Target, head-to-tail connector protein FII from an unclassified Caudoviricetes virus (possibly one domain of it): MTEYSSAIALAKRLITKKGRKNVSAYRPGASAPQDPARPWKLDGAPVADQLLASGMNVVFLDIRSSIGFLGQFGFEVSFRSRVENPDSLMPGSTAVAYIIPEQLGAARLQPEDLLLAGSTRYTVMRCDALQPGDELIMFVAQLKE

Starting minibinder, 63 residues: DFDDEFKFYAKDEEGKKIYKKMKKYYLKLEEEDEDEDDEESNYKVLKVFELLIKLLSYYEENN

Folding the sequences together gives this model.
């Protein structure tokens, strides 16, 4: 039993119950230059996408309904550092994902990573942790479709 | 029991207000079928997460 174990359990229960099933996370591969003298020309063999996680339950909510939460979340993410006025909303975001940290294992989402839910593909704009102290409760990712 | 899990965070009357509101939405969600996926269900999930963050922020400020 840790200080935040109840909050962790609540997030896991809700995301498991209400989340989309079988969500996958990928890091897109990039083409490499064929000619090292032209590093900007990406005409080499394509590198395969890296699978980061699969079989995840993830709650996806529309960005408009999440605006109030993101404002509150931005403040709470910084409450230990007391950072003033962090921008919590990434321009162009259309959705927010709520993710159980255990499902990602050691992987951490970064901009340009992909979430695949059925036929819908989301690009990660940013991913933040709700992490009081050392305890990860959930990840909150802003996405565009 | 939800009460046993979260009373630790709700030490005064303001914390209890946040906790009780969070519990209300959570219990409504627990009564729903797993496949229910509509705007009202999504709203309740969001409210639980908002209130959880508010409760934890309140707890952190007062401890």
């Amino acid at each position: 039993m840790t200080e935040y174990s109840s909050a962790i359990a609540l997030a896991k229960r809700l995301i498991t119950k209400k989340g989309r099933k079988n969500v996958s996370a990928y890091r897109p591969g990039a083409s490499a230059p064929q000619d090292p003298a032209r590093p900007w020309k990406l005409d080499g063999a394509p590198v395969a996408d890296q699978l980061l996680a699969s079989g995840m339950n993830v709650v996806f909510l529309d960005i408009r309904s999440s605006i109030g939460f993101l404002g509150q979340f931005g403040f709470e993410v910084s409450f230990r550092s007391r950072v003033e006025n962090p921008d919590s909303l990434m321009p162009g975001s259309t959705a927010v994902a709520y993710i159980i940290p255990e499902q990602l294992g050691a992987a951490r989402l970064q901009p340009e990573d992909l979430l695949l839910a059925g036929s819908t593909r989301y690009t990660v704009m940013r991913c933040d942790a709700l992490q009081p102290g050392d305890e990860l409760i959930m990840f909150v990712a802003q996405l565009k479709e | 029991d939800f009460d046993d899990e979260f009373k630790f965070y709700a030490k005064d009357e303001e914390g209890k207000k946040i906790y009780k509101k969070m519990k209300k939405y959570y219990l409504k969600l627990e009564e729903e079928d797993e496949d229910e996926d509509d705007e009202e269900s999504n709203y309740k999930v969001l409210k639980v997460f908002e209130l959880l963050i508010k409760l934890l922020s309140y707890y952190e400020e007062n401890n």

The site centers on a target helix presenting nonpolar Ala7, Leu10, Leu14 and Ile15 beside positively charged Arg13, Lys17 and Lys18. Glu3 and Tyr4 precede it, and strands contribute Val59, Leu61, Tyr98, Leu130 and Met138.

All structures and effects here are computed predictions, not measurements. Each step edits the parent sequence, the best design so far, and only improvements carry forward. Edited residues are the binder's; the residues they touch are the target's.

## Step 1

Tyr26 packs against Leu10 and Leu14 and hydrogen-bonds to Arg13, Glu50 touches Phe69, and Glu60 engages Tyr4 and Arg80. What is the predicted impact of arginine, aspartate and alanine in their respective places?

Result: Negative, most likely. The binder shifts, and positions 50 and 60 largely disengage. Arg26 loses Leu14 and approaches Arg13, where like charges probably repel.

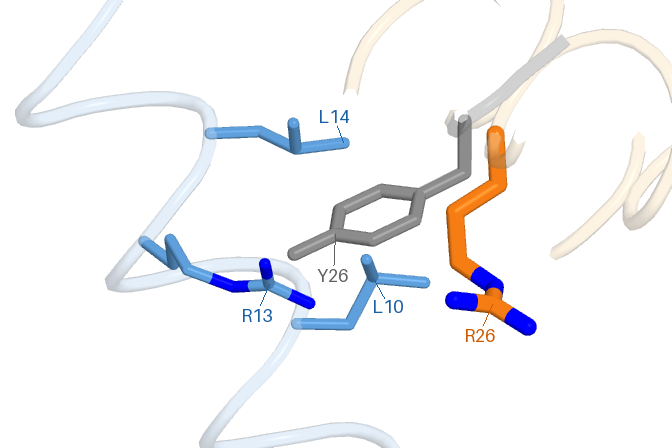
Arginine in place of Tyr26 near Leu10, Arg13 and Leu14, with the old side chain gray, the new orange and target residues blue. Dashes in these pictures mark polar contacts in a single prediction; the description keeps to bonds found in a majority of the models.

## Step 2

Glu32 binds Lys17 and Lys18, while Phe49 nestles among Leu14, Ile15, Tyr98 and Met138. Would tyrosine in place of Glu32 and tryptophan in place of Phe49 change predicted binding?

Result: Yes, it is far weaker. Tyr32 forfeits a salt bridge. Trp49 adds Val59, but the binder's Tyr9, Met22 and Leu29 lose packing, suggesting that the larger ring props the interface open.

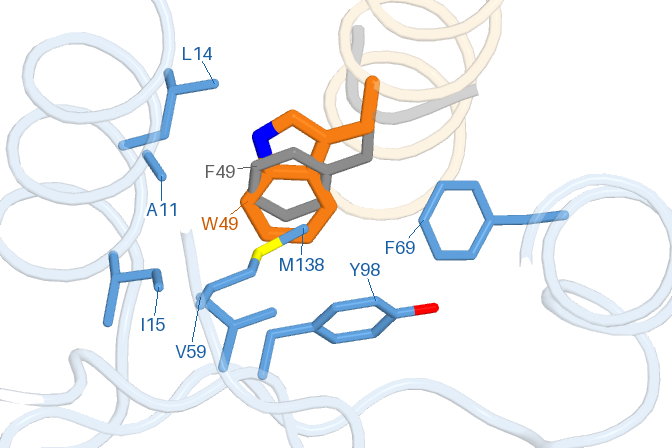
Tryptophan in place of Phe49 among Leu14, Ile15, Val59, Tyr98 and Met138.

## Step 3

Glu34 grazes Lys17, and Ser57 has no lasting contact. Is aspartate in place of Glu34, with lysine in place of Ser57, an upgrade?

Result: Yes, a predicted upgrade, and both carry forward. Asp34 forms a salt bridge with Lys17, and Lys57's long chain reaches Phe75 and Phe79. Either new contact could explain the gain.

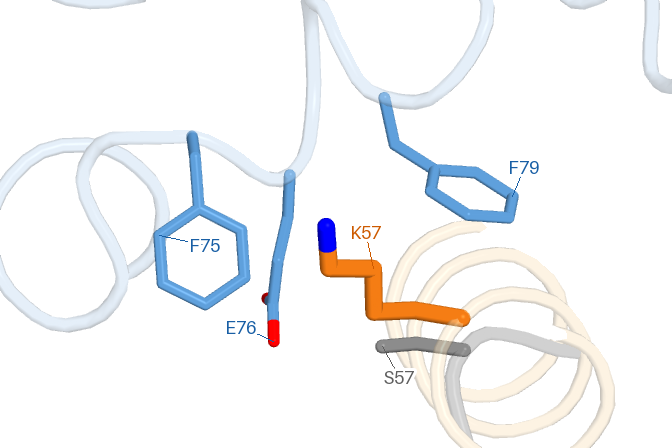
Lysine in place of Ser57 near Phe75, Glu76 and Phe79.

## Step 4

Glu50 touches Phe69, Leu52 covers Ala7 and Leu10, and Lys57 meets Phe75 and Phe79. With leucine, glycine and phenylalanine in their respective places, is the binder worse than the parent sequence?

Result: Yes, it is predicted to bind far worse. The pose moves, with Leu50 adding Gln72 and Phe57 meeting Tyr4, Glu76 and Arg80. Gly52 hardly reaches Leu10, probably leaving a cavity and loosening its own helix.

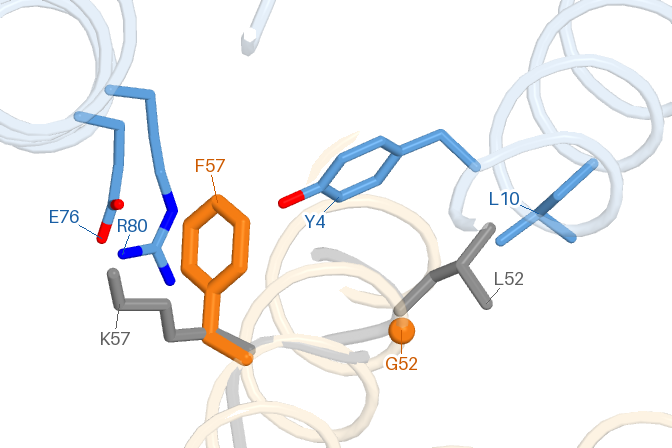
Phenylalanine in place of Lys57 and glycine in place of Leu52 near Tyr4, Leu10, Glu76 and Arg80, with the old binder overlaid on the new pose.

## Step 5

Glu30 grazes Lys17, Ile53 contacts Glu76 and Leu130, Lys57 meets Phe75 and Phe79, and Tyr59 packs against Glu3 and Tyr4, hydrogen-bonding to the former. Does methionine in place of Glu30, with alanines at 53 and 57 and phenylalanine at 59, sacrifice strength?

Result: Yes, predicted strength drops. Met30 gains Leu14 and Lys17, but Phe59 disengages, and the alanines seem too short to reach Leu130 and Phe79.

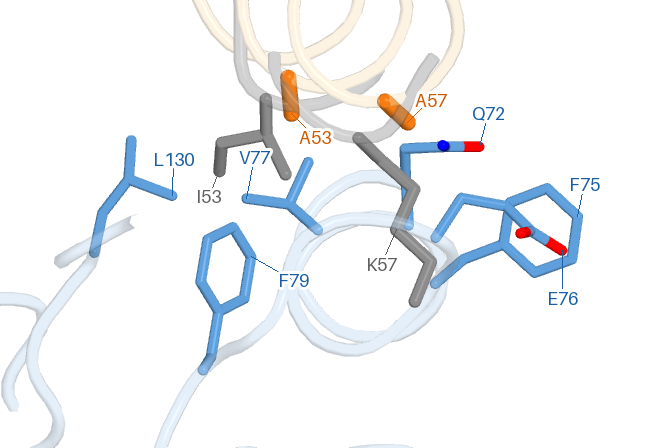
Alanines in place of Ile53 and Lys57 near Phe75, Glu76, Phe79 and Leu130.

## Step 6

Phe8 rests on Glu3, Tyr59's hydrogen-bond partner. How is binding affected by aspartate in place of Phe8 and phenylalanine in place of Tyr59?

Result: Negatively, by prediction. Asp8 loses contact, and the binder's Tyr9 leaves Tyr4. Phe59 still packs but lacks the hydroxyl, so the lost hydrogen bond may contribute.

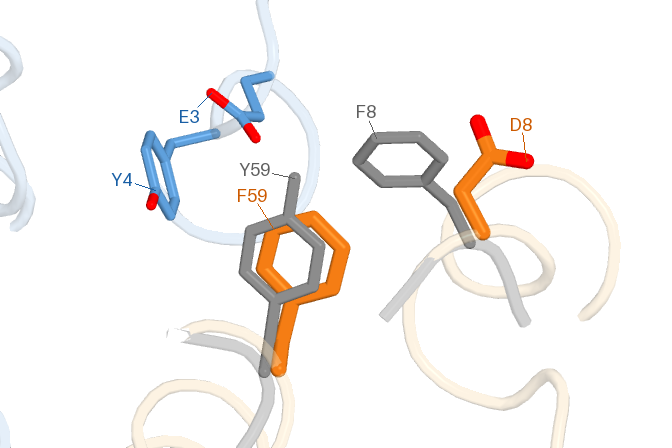
Phenylalanine in place of Tyr59 and aspartate in place of Phe8 beside Glu3 and Tyr4.

## Step 7

Phe2 grazes Leu10, Tyr26 spans Leu10, Arg13 and Leu14, Leu56 contacts Tyr4 and Phe79, and Glu60 pairs with Arg80. What impact should leucine in place of Phe2, serine in place of Tyr26 and isoleucines at 56 and 60 have?

Result: Negative, most likely. Leu2 reaches Leu10 and Ile56 moves to Pro132, but Ile60 cannot form the salt bridge. Ser26 barely reaches the target, again suggesting that the aromatic ring matters there.

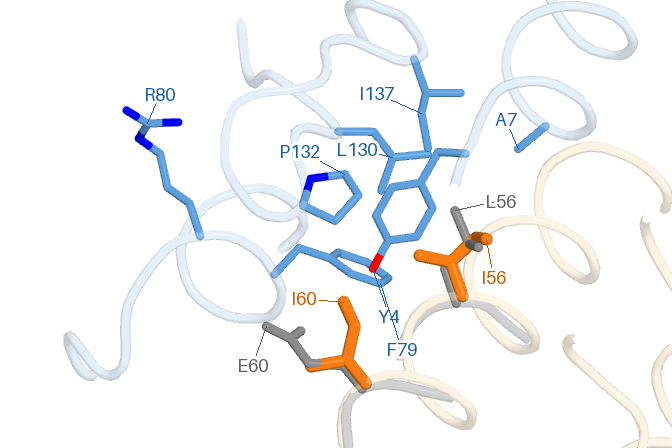
Isoleucines in place of Leu56 and Glu60 near Tyr4, Phe79, Arg80 and Pro132.

## Step 8

Val48 touches Leu14, Phe49 sits among Ala11, Leu14, Ile15, Tyr98 and Met138, and Glu60 pairs with Arg80. Would leucine, methionine and arginine in their respective places alter predicted binding?

Result: Yes, it weakens greatly. Leu48 retains Leu14, Arg60 loses the salt bridge, and Met49 keeps only Met138. A flexible chain probably fills this pocket less well than a flat ring.

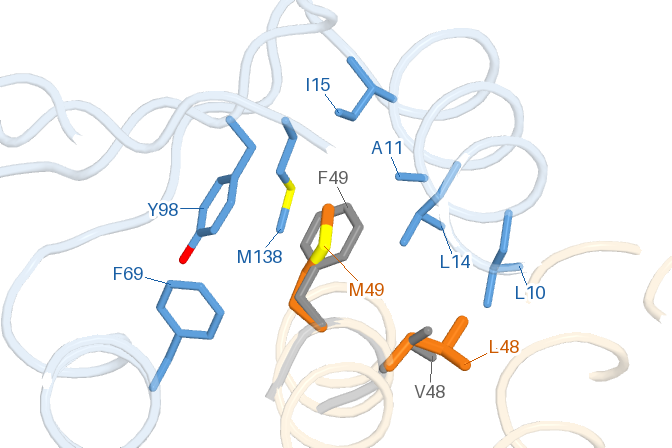
Methionine in place of Phe49 and leucine in place of Val48 near Leu14, Ile15, Tyr98 and Met138.

## Step 9

Leu29 covers Leu14, Glu36's backbone bonds to Lys18, and Tyr59 holds Glu3 and Tyr4. Are lysine, tryptophan and valine in their respective places an upgrade?

Result: No, a large predicted downgrade. The binder cannot be placed reliably, so contacts offer no explanation, though Lys29 might be unwelcome near the target's lysines.

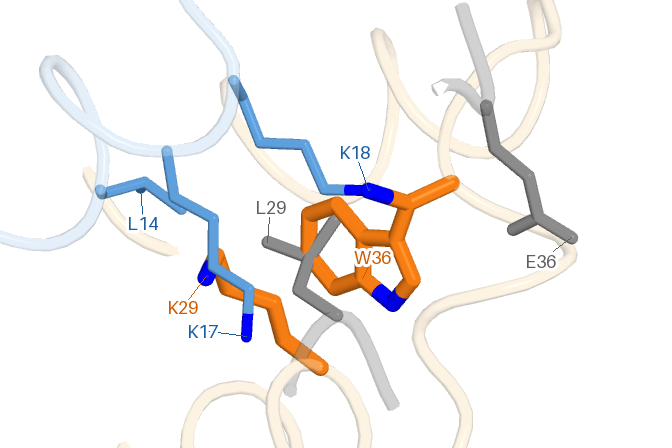
Lysine in place of Leu29 and tryptophan in place of Glu36 near Leu14, Lys17 and Lys18.

## Step 10

Glu31 is free, Asp33 grazes Lys18, Leu46 contacts Leu61, Ser65 and Ser66, and Glu50 touches Phe69. Do lysine, proline, alanine and glycine in their respective places make a worse binder?

Result: No, it is predicted to bind better, and all four carry forward. Lys31 stays free and Gly50 makes little contact. Pro33's backbone bonds to Lys18, and Ala46 meets Tyr98. Smaller side chains may let the helix settle closer, while proline may steady the loop.

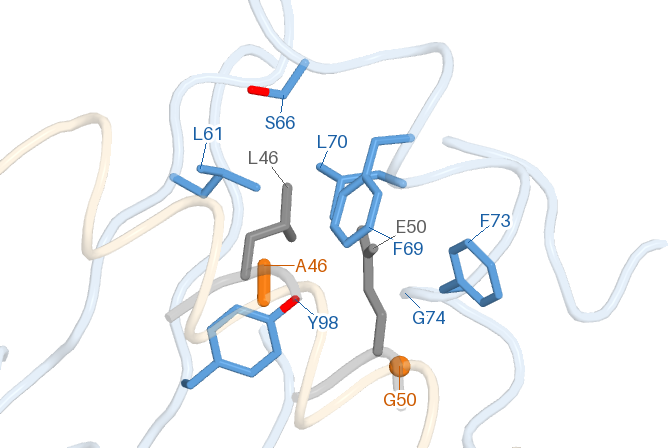
Alanine in place of Leu46 and glycine in place of Glu50 near Leu61, Phe69 and Tyr98.

## Step 11

Glu5 bonds to Ser6, Phe6 covers Ser6, Ala7 and Leu10, Asp35 binds Lys17 and Lys18, and Leu51 touches Phe73. Do aspartate, tyrosine, asparagine and proline in their respective places sacrifice strength?

Result: Yes, predicted strength falls. Asp5 nearly lets go, Tyr6 trades Ala7 for a hydrogen bond to Ser6, and Asn35 loses the Lys18 salt bridge. Pro51 keeps Phe73 but may distort its helix.

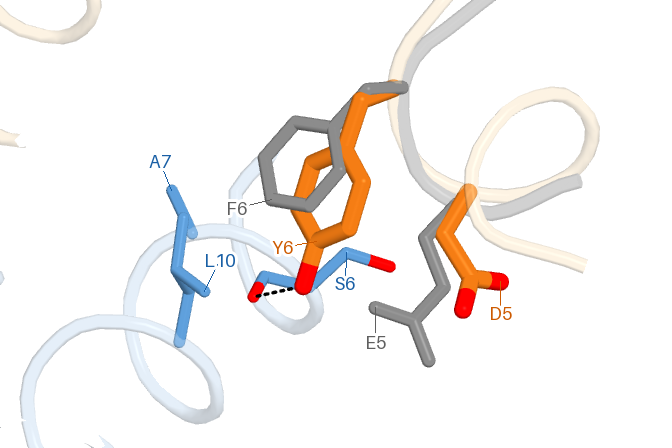
Tyrosine in place of Phe6 and aspartate in place of Glu5 beside Ser6, Ala7 and Leu10.

## Step 12

Glu5 bonds to Ser6, and Tyr43 leans on Phe69. How is predicted binding affected by glutamine in place of Glu5 and phenylalanine in place of Tyr43?

Result: It isn't, really, and the parent sequence stands. Both keep their packing, so the charge and hydroxyl seem dispensable.

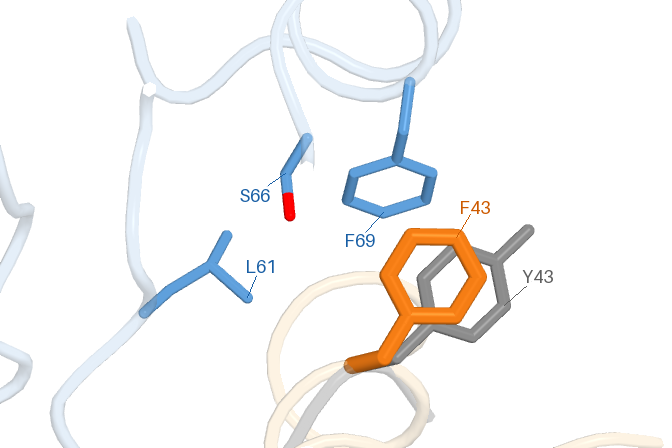
Phenylalanine in place of Tyr43 near Leu61, Ser66 and Phe69.

## Step 13

Leu29 packs against Leu14 and Lys18, and Tyr43 against Phe69. What is the predicted impact of aspartate in place of Leu29 and phenylalanine in place of Tyr43?

Result: Negative, most likely. Phe43 adds Ser66 and seemed harmless before, which points to Asp29. It forms a salt bridge with Lys18 but abandons Leu14, while the binder's Glu32 and Pro33 lose their bonds.

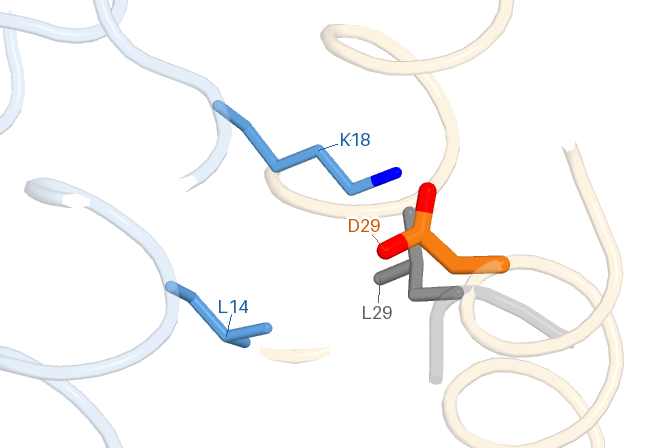
Aspartate in place of Leu29 beside Leu14 and Lys18.

## Step 14

Met22 grazes Leu10, Asp34 pairs with Lys17, and Asn42 touches Val59 and bonds to Phe60's backbone. Would leucine, glutamate and aspartate in their respective places change predicted binding?

Result: Yes, it is weaker. Leu22 and Glu34 disengage, and the binder's Tyr26 and Leu29 leave Leu14. Asp42 touches Leu61 but loses the backbone bond, perhaps because it lacks asparagine's hydrogen donor.

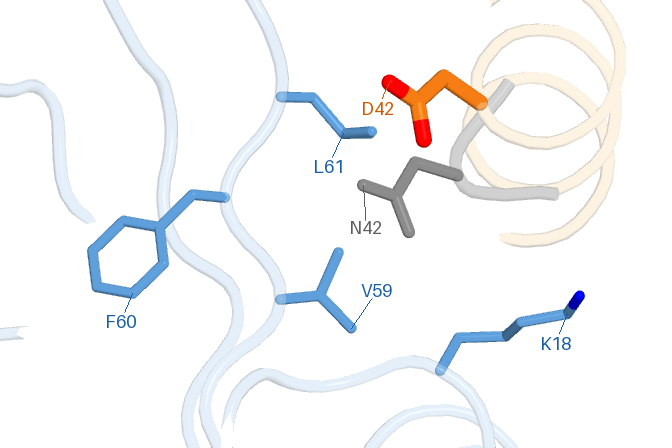
Aspartate in place of Asn42 near Val59, Phe60 and Leu61.

## Step 15

Phe2 and Lys54 have no lasting contacts, and Leu51 touches Phe73. Is leucine in place of Phe2, with tyrosine in place of Leu51 and methionine in place of Lys54, an upgrade?

Result: Yes, a predicted upgrade, and all three carry forward. Leu2 only brushes Leu10 and Arg13, and the other two stay clear. The binder's Met22 regains Leu10, but the contacts do not really explain the gain.

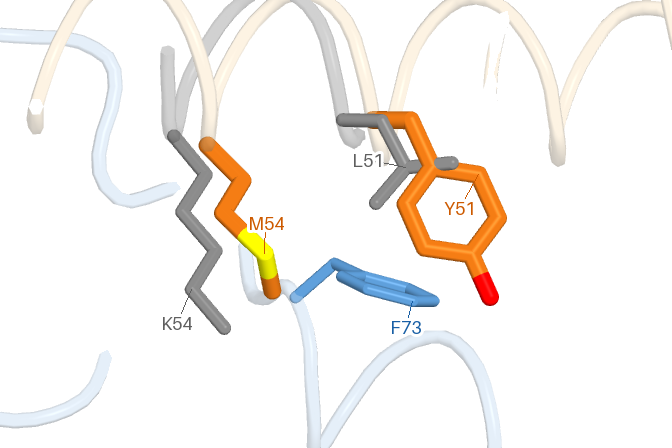
Methionine in place of Lys54 and tyrosine in place of Leu51, shown with Phe73.

## Step 16

Ala10 is away from the target, and Glu32 grazes Lys18. With isoleucine in place of each, is the binder worse?

Result: No, it is predicted to bind about the same, so the parent sequence stands. Ile10 stays clear. Ile32 takes over a bond to Lys18 from the binder's Pro33, using its backbone, so the side chain probably matters little.

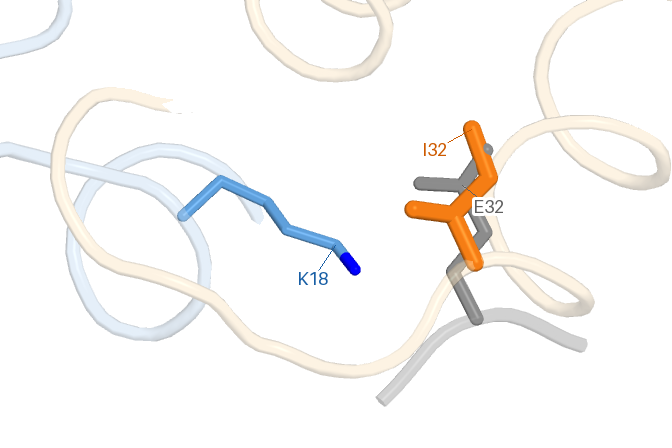
Isoleucine in place of Glu32 beside Lys18.

## Step 17

Glu36 touches Lys21, while Glu60 now bonds to Tyr4 and rests on Pro132. Does lysine in place of each sacrifice strength?

Result: No, predicted strength is preserved, though neither edit is kept. Lys36 barely reaches Lys18, and Lys60 bonds to Pro132's backbone, plausibly replacing the bond to Tyr4.

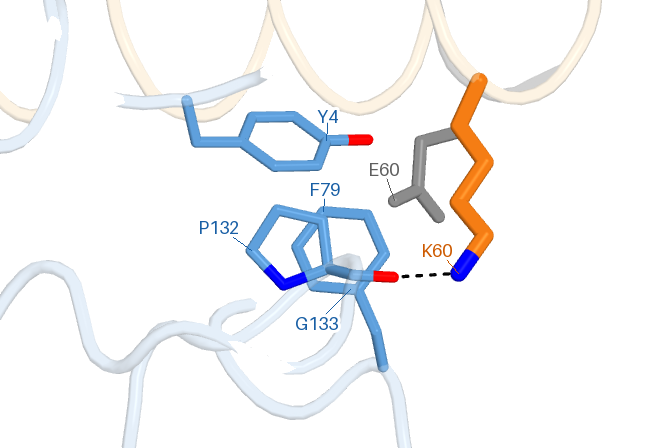
Lysine in place of Glu60 near Tyr4, Phe79, Pro132 and Gly133.

## What the predictions favor

The best design combines steps 3, 10 and 15, and is predicted to bind far better than the start, with a confidently modelled interface.

Final sequence: DLDDEFKFYAKDEEGKKIYKKMKKYYLKLEKEPDDEDDEESNYKVAKVFGYLIMLLKYYEENN

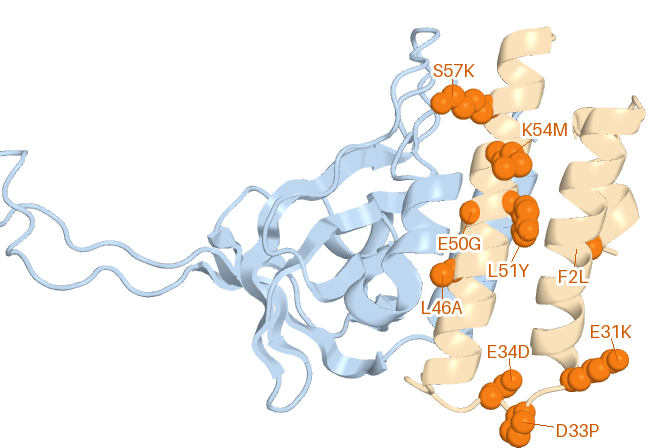
The final complex, with the target pale blue, the binder pale orange and changed side chains as orange spheres.

Because edits come in groups, individual preferences are inferences. The predictions favor a nonpolar core on the binder: Phe49 in the pocket by the target's Ile15, Tyr98 and Met138, with the binder's Tyr26, Leu29 and Leu52 covering the target's first helix and Ile53 reaching Leu130. Small side chains suit binder positions 46 and 50.

At the rim, they favor Asp34 against the target's Lys17, Asn42 against its Phe60 backbone, Lys57 by its Glu76 and Phe79, and Tyr59 bonded to its Glu3. Binder positions 32, 36 and 60 tolerate some change.

They disfavor tryptophan or methionine at 49, charge at 26 or 29, shrinking 26, 52 or 53, proline at 51, and removing Tyr59's hydroxyl.